# Substitutions in a nanobody designed against 7,8-dihydroneopterin aldolase

The target is 7,8-dihydroneopterin aldolase, a folate biosynthesis enzyme, from a Gammaproteobacteria bacterium. The binder is a 125-residue nanobody, numbered sequentially rather than by an antibody scheme. Nothing here is measured: all structures and outcomes are computational predictions.

Target sequence: MDTIFIKGIRCQCIIGVYPWEQATTQTLVLDLECAADFSKAAQSDDLNDALDYQKITERIVEHAEASRVKLIETLITQLADILEQEFELNWLRLSLDKGAILQQAKHVGLIIERGSR

Starting design: QVQLVESGGGVVQPGRSLRLSCAASGSTSRIYVTGWYRQAPGKQRELVASIYILDGHANYADSVKGRFTISRDNSKNTMYLQMNSLKPEDTAVYYCYAEEAYKGGRFSSEDDQYWGQGTQVTVSS

Co-folded model of the target and the binder:
């Protein structure tokens, strides 16, 4: 199954358990991969046969930037639910990167996967 | 097979309030977003407000921000638009709309959209 990706989605989020985290934004970076059969779009050259990656991206940013949840586990789970239910994707993999929040690590983040290929 | 019925329109003086209602019936399980459009005479239909079903996130046109509030009552399958501080430029026919989830993330089509008949709101002294 062919894959479409949207990588490097930057969201200015209020997230975390500490008061200072709830008082300022942090940049989260999300990457989405989803299964898509774009053979029909390639044959028809019809927009209605193509994935609306702009709307998907806008929806991700809208939810993430409005969120005040404490845990990145909660946020990525909510985003996966939205993508699965509102866009009816057969398979998706979503990563959330919180960046270098540890001195010993360049990146800390989560990956969630839904559906089947 | 979703049916939308608006109510609550009328004639009011500037600065007053109205509350519009939109009752949905039929097969509503795939509706992911619902909202209000309006159309003044001689103008194109424009989005006023929308609300996502799953997370309750609302969007507003700049012209109504801070004055209008969209909300839903899931138990009654009813959406509301609270319109405060009404201005003559808010005069229009207001249409309730709803949209079904995208099929495989594709662009939406007219077959996925449902519209009410419209309710008139007139703001004049």
């Amino acid at each position: 199954m062919d894959t479409i990706f949207i990588k490097g989605i930057r969201c200015q989020c209020i997230i975390g358990v500490y008061p200072w985290e709830q008082a300022t934004t942090q940049t989260l970076v999300l990457d989405l991969e989803c299964a898509a059969d774009f053979s029909k779009a390639a044959q028809s050259d019809d927009l209605n046969d193509a994935l609306d990656y702009q709307k998907i991206t806008e929806r991700i940013v809208e939810h993430a930037e409005a969120s005040r949840v404490k845990l990145i586990e909660t946020l990525i789970t909510q985003l996966a639910d939205i993508l699965e239910q509102e866009f009816e994707l057969n398979w998706l993999r979503l990563s959330l990167d919180k960046g270098a929040i540890l001195q010993q690590a360049k990146h800390v983040g989560l990956i969630i996967e839904r559906g089947s290929r | 097979q979703v049916q939308l019925v608006e109510s609550g329109g009328g004639v009011v003086q500037p600065g007053r309030s109205l509350r519009l209602s939109c009752a949905a019936s039929g097969s509503t399980s795939r509706i992911y977003v619902t909202g209000w459009y309006r159309q003044a005479p001689g103008k194109q239909r424009e989005l006023v407000a929308s609300i996502y079903i799953l997370d309750g996130h609302a969007n507003y046109a700049d012209s109504v921000k801070g004055r209008f509030t969209i909300s839903r009552d899931n138990s009654k399958n009813t959406m509301y638009l609270q319109m405060n501080s009404l201005k003559p430029e808010d005069t229009a026919v207001y249409y309730c709309y709803a949209e079904e989830a995208y099929k495989g993330g594709r662009f939406s089509s007219e077959d996925d959209q449902y519209w009410g008949q419209g309710t008139q709101v007139t703001v004049s002294s």

The starting design sits on a largely helical, acidic surface. In its CDR1, R30 forms a salt bridge with target E88, and Y32 rests on E86. In CDR2, Y52, L54, D55 and H57 cover target R59–H63 and D81–E86. CDR3 runs from target E88 toward L47–D52, held partly by backbone hydrogen bonds. Each step is compared with the parent sequence, the best design so far.

## Step 1: positions 108 and 111

The substitutions are S to I at position 108 and D to E at position 111, both in CDR3. S108 only grazes target N48, and D111 has no lasting contact.

Status of the pair: predicted affinity improves over the parent, and both substitutions carry forward. Neither new side chain holds onto the target, so any effect is probably indirect. Elsewhere, binder Y52 gains a hydrogen bond to target E62, Y102 packs against D52, and R106 no longer lies near the like-charged target K40.

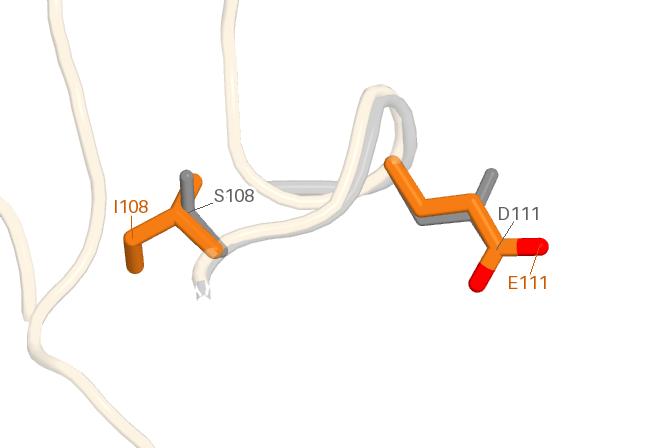
S to I at 108 and D to E at 111, with old side chains gray and new ones orange; target residues, blue in close-ups, are too distant to appear here. Here and below, any dashes link polar atoms that lie close in one sampled model; only those that persist from model to model count as bonds in the text.

## Step 2: positions 57 and 107

This step makes H to Y at position 57 and F to P at position 107. H57 packs and hydrogen-bonds with target E62, while F107 lies against target L47, N48 and D52.

The variant is predicted to be affinity-enhancing and becomes the parent. Y57 loses the hydrogen bond but extends its packing to target A66. P107 keeps N48 and D52. Broader helix coverage or a stiffer CDR3 could account for the gain.

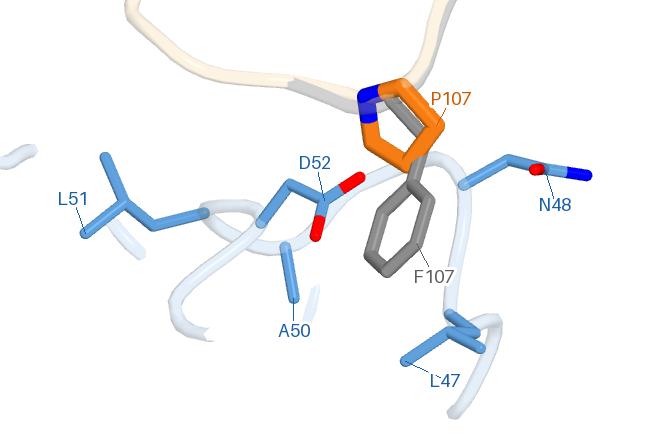
F to P at 107, beside target L47, N48 and D52.

## Step 3: positions 59 and 107

The substitutions are N to F at position 59, which brushes target E62, and P to Y at position 107, which packs on target N48 and D52.

Following these changes, the modelled complex shows greatly impaired binding, and the parent stands. F59 packs on E62. Y107 reaches target L47 and L51 and makes a backbone hydrogen bond with A50. These added contacts do not explain the loss, though removing proline may loosen the loop.

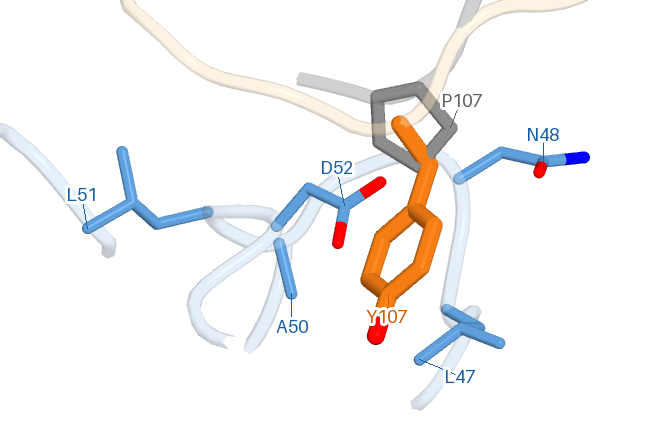
P to Y at 107, beside target L47, A50, L51 and D52.

## Step 4: positions 32 and 102

This step makes Y to E at position 32 and Y to F at position 102. Y32 rests on target E86. Y102 packs against target D52, K55 and F87, with a backbone hydrogen bond to E86.

Placed in the parent, the pair shifts predicted binding sharply for the worse and is dropped. No reliable pose emerges. Repulsion between the new glutamate and target E86 is plausible, but cannot be separated from the loss of the hydroxyl at 102.

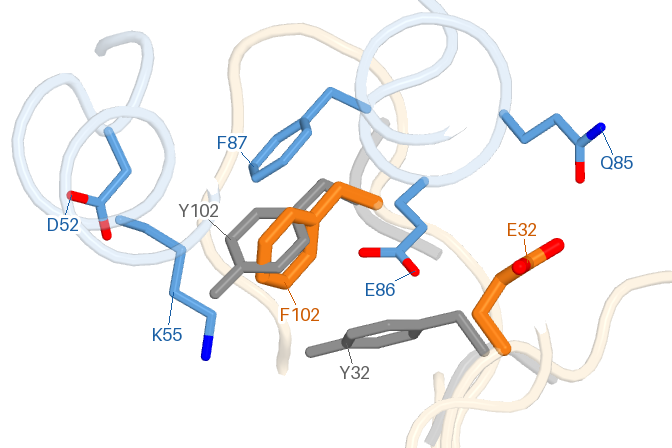
Y to F at 102 and Y to E at 32, near target D52, K55, E86 and F87.

## Step 5: positions 52, 55 and 102

The substitutions are Y to L at position 52, D to E at position 55 and Y to D at position 102. Y52 packs on target R59 and hydrogen-bonds to E62. D55 forms a salt bridge with R59 and a hydrogen bond to H63. Y102 spans target D52, K55 and F87.

Status of the trio: predicted affinity falls far below the parent's, so none is kept. The binder cannot be placed with confidence. Removing aromatic rings from both loops while lengthening the acid at 55 may disturb too many anchors at once.

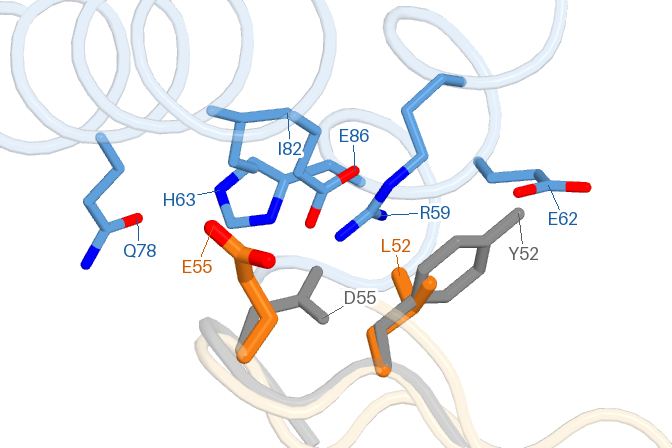
D to E at 55 and Y to L at 52, laid onto the parent's pose near target R59, E62 and H63.

## Step 6: positions 54, 102 and 106

This step makes L to V at position 54, Y to D at position 102 and R to Y at position 106. L54 sits on target D81, I82 and Q85, Y102 on D52, K55 and F87, and R106 on D49.

The variant is predicted to be strongly affinity-lowering and is set aside. V54 no longer reaches D81, and D102 only skims the surface, without the backbone bond to target E86. Y106 spreads over target D49–L51 and hydrogen-bonds to the backbone of D37. Those gains apparently fail to offset the thinner packing elsewhere.

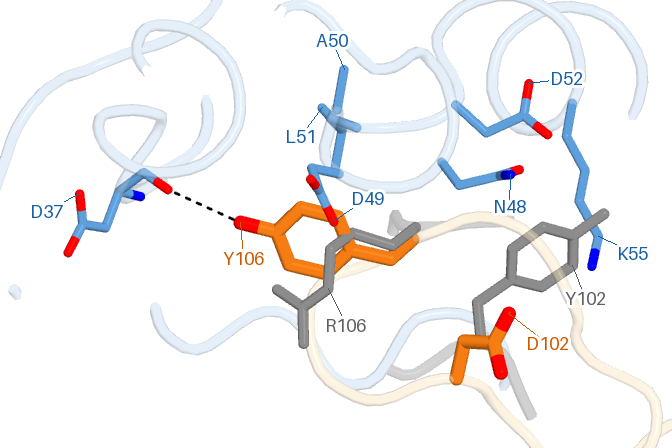
R to Y at 106 and Y to D at 102, near target D37, D49–D52 and K55.

## Step 7: positions 102 and 105

The substitutions are Y to G at position 102 and G to I at position 105. Y102 packs on target D52, K55 and F87, while G105 makes backbone hydrogen bonds with D52 and F87.

Following these changes, the complex shows weaker predicted binding, and the parent remains. G102 keeps only its backbone bond to target E86. I105 touches target A50 but loses the glycine's bonds. Binder R106 and P107 also shed contacts, suggesting that the loop sits less snugly.

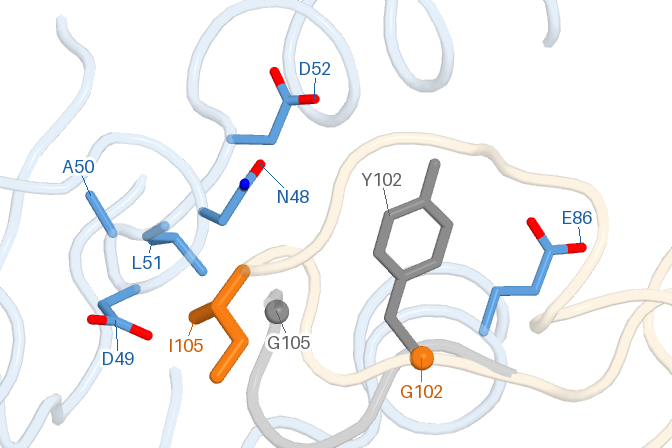
G to I at 105 and Y to G at 102, with the parent laid onto the new pose near target A50, D52 and E86.

## Step 8: positions 101, 102 and 105

This step makes A to N at position 101, Y to N at position 102 and G to Y at position 105. A101 rests on target E86 and E88, Y102 covers D52, K55 and F87, and G105 bonds to the backbone of D52 and F87.

In the parent, these substitutions leave predicted binding about where it was, and they are not adopted. N102 has no stable contact, but N101 adds a hydrogen bond to E88, and Y105 lies across target D49–L51. Binder Y32 and E99 now engage target K55. This alternative arrangement seems to compensate for losing Y102 and G105.

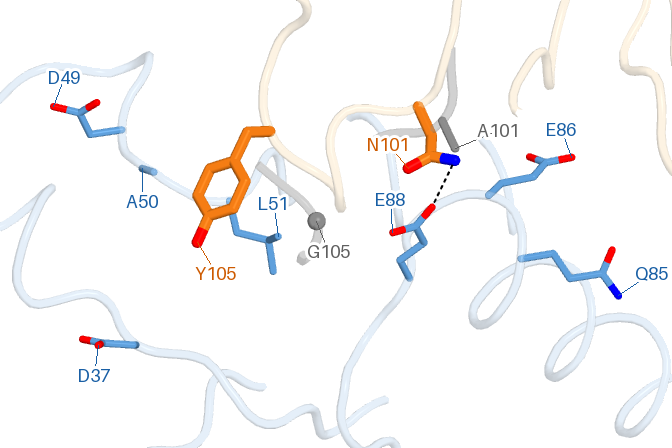
G to Y at 105 and A to N at 101, with the parent laid onto the new pose near target D49–L51, E86 and E88.

## Step 9: positions 54 and 103

The substitutions are L to Y at position 54, which packs on target D81, I82 and Q85, and K to R at position 103, which lightly touches target F87 and E88.

Status of the pair: modelled affinity is diminished, and the parent is unchanged. Y54 adds target Q78 and a hydrogen bond to D81, and R103 packs on E88. However, binder Y102 loses its hold on target K55, E86 and F87. The larger side chains may gain local contacts at the expense of CDR3's seating.

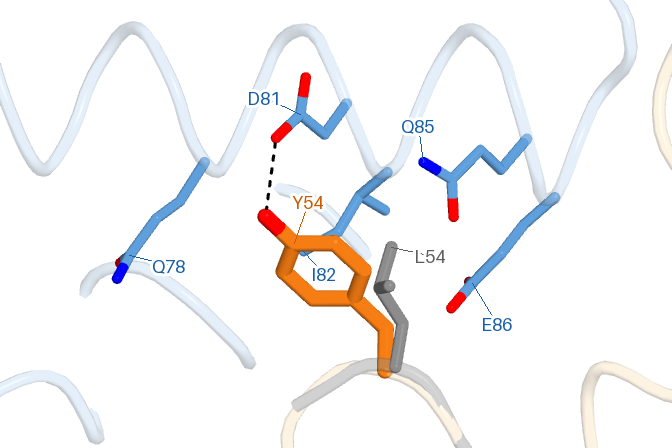
L to Y at 54, beside target Q78, D81, I82 and Q85.

## Step 10: positions 52 and 106

This step makes Y to D at position 52 and R to Y at position 106. Y52 contacts target R59 and E62, and R106 packs on target D49.

The variant is predicted to be severely affinity-lowering and is discarded. It has no dependable pose. Aspartate removes the ring from R59 and puts negative charge near E62, a possible cause, although Y106 also accompanies the large loss in step 6.

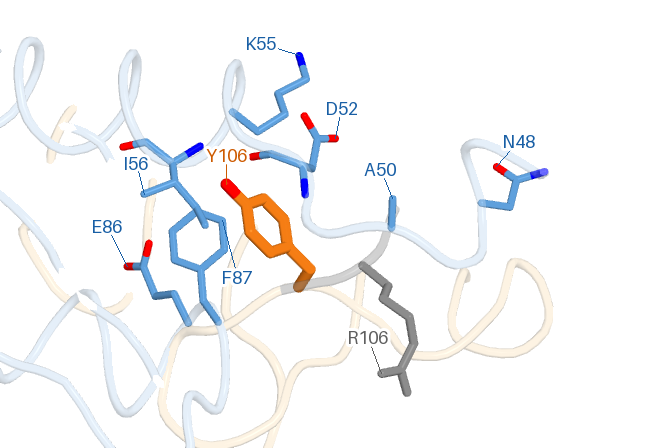
R to Y at 106, laid onto the parent's pose near target N48, A50, D52 and F87.

## Step 11: positions 52, 54 and 102

The substitutions are Y to W at position 52, L to F at position 54 and Y to S at position 102. Y52 meets target R59 and E62, L54 meets D81, I82 and Q85, and Y102 meets D52, K55 and F87.

Following these changes, the modelled complex shows impaired binding, so the parent stays. W52 preserves the tyrosine's contacts and adds target K55 and E86. F54 loses Q85, and S102 loses D52 and K55. The deficit may therefore lie at 54 or 102, though neither is tested alone.

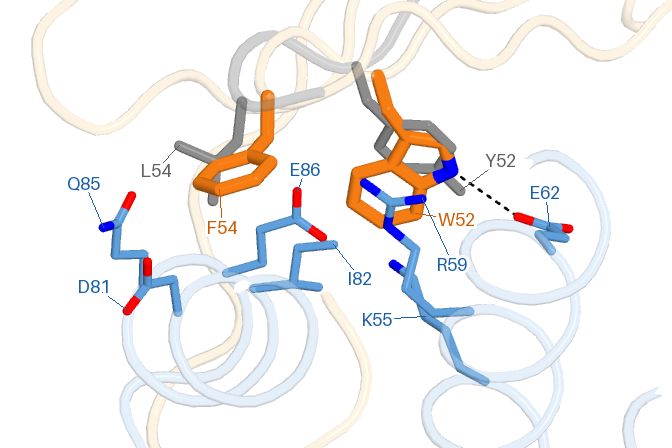
L to F at 54 and Y to W at 52, near target K55, R59, E62, D81 and I82.

## Step 12: positions 106 and 107

This step makes R to G at position 106, which rests on target D49, and P to Y at position 107, which rests on target N48 and D52.

Introduced into the parent, the pair shifts predicted binding unfavorably and is not kept. G106 makes backbone bonds with target D52 and F87, the partners of G105 in the parent. Y107 moves to target A50, L51 and the backbone of D37. The loop appears to slip by one residue, perhaps because adding glycine and removing proline make it more flexible.

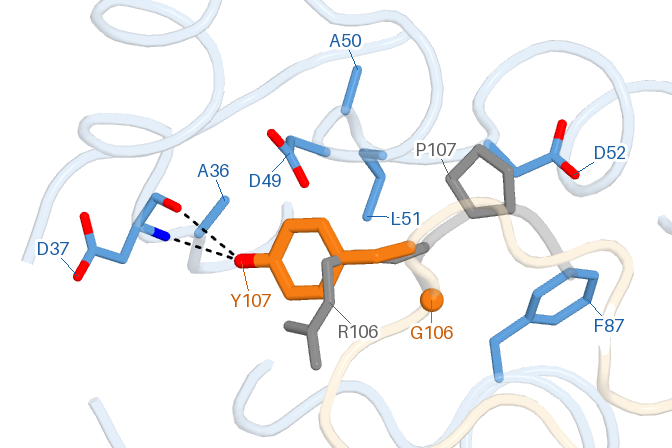
P to Y at 107 and R to G at 106, with the parent laid onto the new pose near target D37, A50–D52 and F87.

## Step 13: positions 32, 99 and 106

The substitutions are Y to R at position 32, E to K at position 99 and R to I at position 106. Y32 packs on target E86, E99 has no persistent contact, and R106 packs on target D49.

Status of the trio: predicted affinity improves, and this becomes the parent. R32 packs on target Q85 and E86 and hydrogen-bonds to the Q85 backbone. I106 keeps D49, while K99 stays clear of the target. Binder L54 trades target D81 for E86. The added positive charge at 32 and 99 may suit this acidic surface, but no single substitution can be credited.

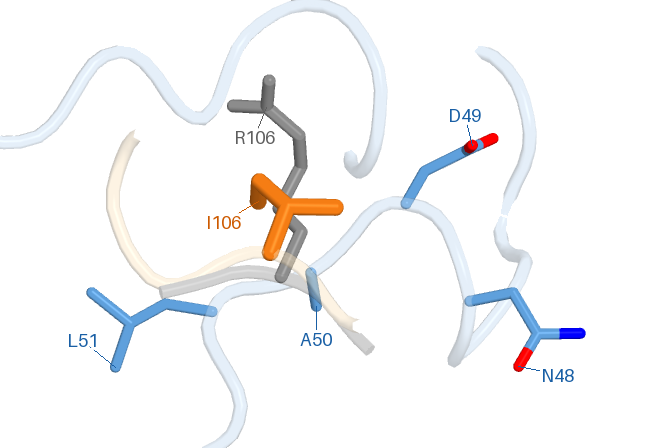
R to I at 106, beside target N48, D49, A50 and L51.

## Step 14: positions 54 and 105

This step makes L to Y at position 54 and G to V at position 105. L54 now packs on target I82, Q85 and E86, and G105 bonds to the backbone of target D52 and F87.

The variant is predicted to be strongly affinity-lowering and goes no further. Y54 shifts toward target Q78 and D81, leaving Q85 and E86. V105 touches target D49 but loses the backbone bonds, and binder Y102 releases D52. Like isoleucine in step 7, valine branches next to the backbone and may fit this turn poorly.

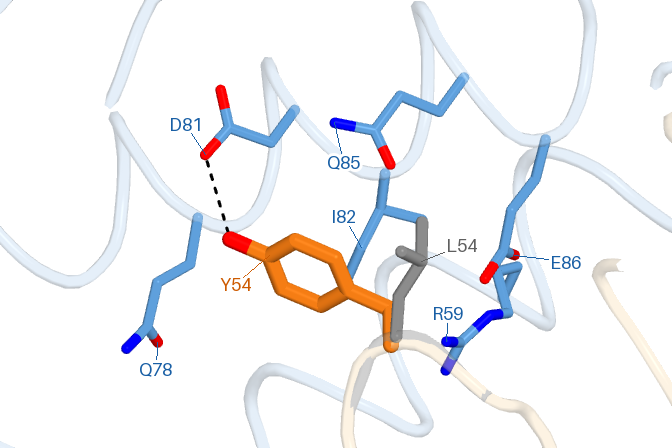
L to Y at 54, near target Q78, D81, I82, Q85 and E86.

## Step 15: positions 59 and 102

The substitutions are N to K at position 59, which grazes target E62, and Y to I at position 102. Y102 packs on target D52, K55 and F87 and hydrogen-bonds to D52 and the E86 backbone.

Following these changes, the complex shows reduced predicted binding, and the parent holds. K59 forms a salt bridge with E62. I102 keeps E86 and F87 but loses D52 and K55, which the new ion pair apparently does not make up for.

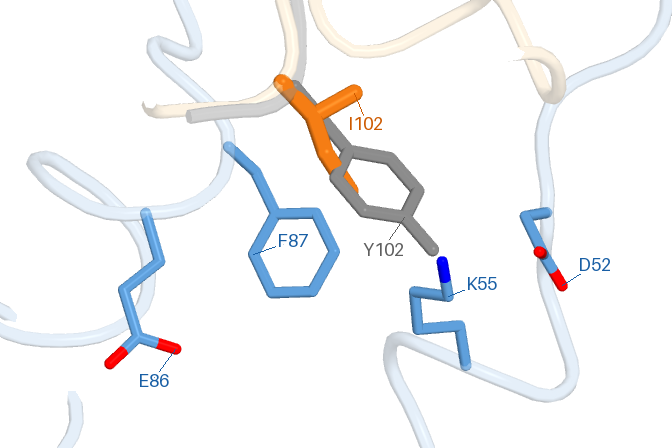
Y to I at 102, near target D52, K55, E86 and F87.

## Step 16: positions 106 and 107

This step makes I to H at position 106, which packs on target D49, and P to M at position 107, which packs on target N48 and D52.

In the parent, the pair moves modelled binding unfavorably and is dropped. H106 hydrogen-bonds to the D49 backbone, and M107 adds target L47. However, binder Y102 loses D52, and G104 loses a backbone bond with target E88. Again, replacing proline may unsettle the rest of CDR3.

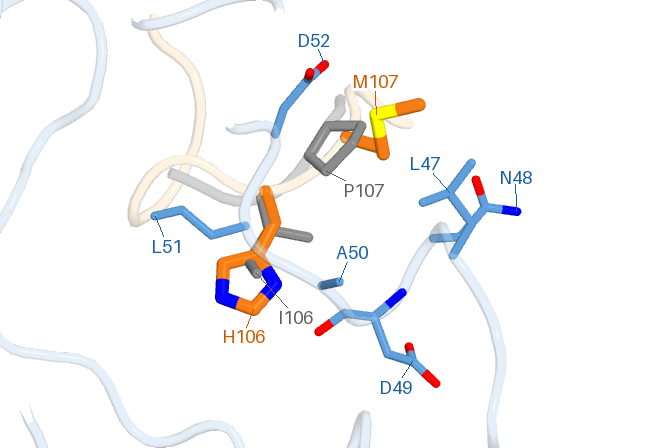
I to H at 106 and P to M at 107, beside target L47, N48, D49 and D52.

## What the predictions favor

The best design comes from step 13 and combines the substitutions of steps 1, 2 and 13. Its predicted binding is far better than that of the starting design, and its interface is modelled with confidence.

Final design: QVQLVESGGGVVQPGRSLRLSCAASGSTSRIRVTGWYRQAPGKQRELVASIYILDGYANYADSVKGRFTISRDNSKNTMYLQMNSLKPEDTAVYYCYAKEAYKGGIPISEEDQYWGQGTQVTVSS

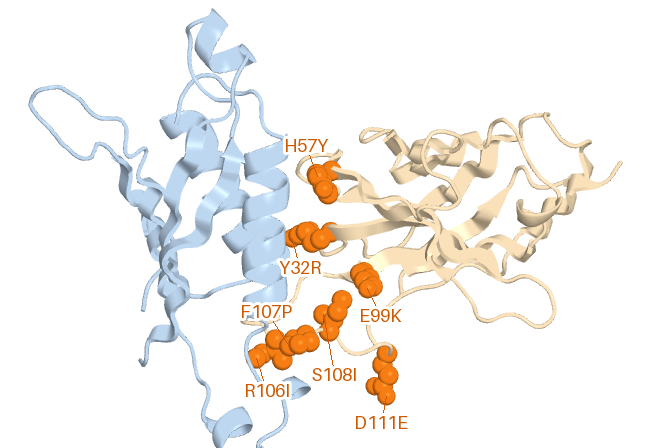
The final complex, with the target pale blue, the binder pale orange and side chains that differ from the start as orange spheres.

Every step changes several residues, so these preferences are inferences. Near target Q85–E88, the predictions favor positive charge, with binder R30 pairing with E88 and R32 reaching Q85 and E86. In CDR2, they favor an aromatic residue at 52 against target R59, leucine at 54 on I82, aspartate at 55 for R59 and H63, and tyrosine at 57 over E62 and A66.

In CDR3, they favor tyrosine at 102 across target D52, K55 and F87, and glycines at 104 and 105 that allow close backbone pairing. Isoleucine at 106 and proline at 107 follow, lying against target N48, D49 and D52. Step 8 suggests that tyrosine at 105 with asparagines at 101 and 102 is a comparable alternative.

The predictions argue against acidic residues at 32, 52 or 102, aromatic rings at 54 or 106, valine or isoleucine at 105, and giving up the proline at 107. On this target, extra local contacts tend not to pay when they come with a weaker CDR3 hold on D52, K55 and F87.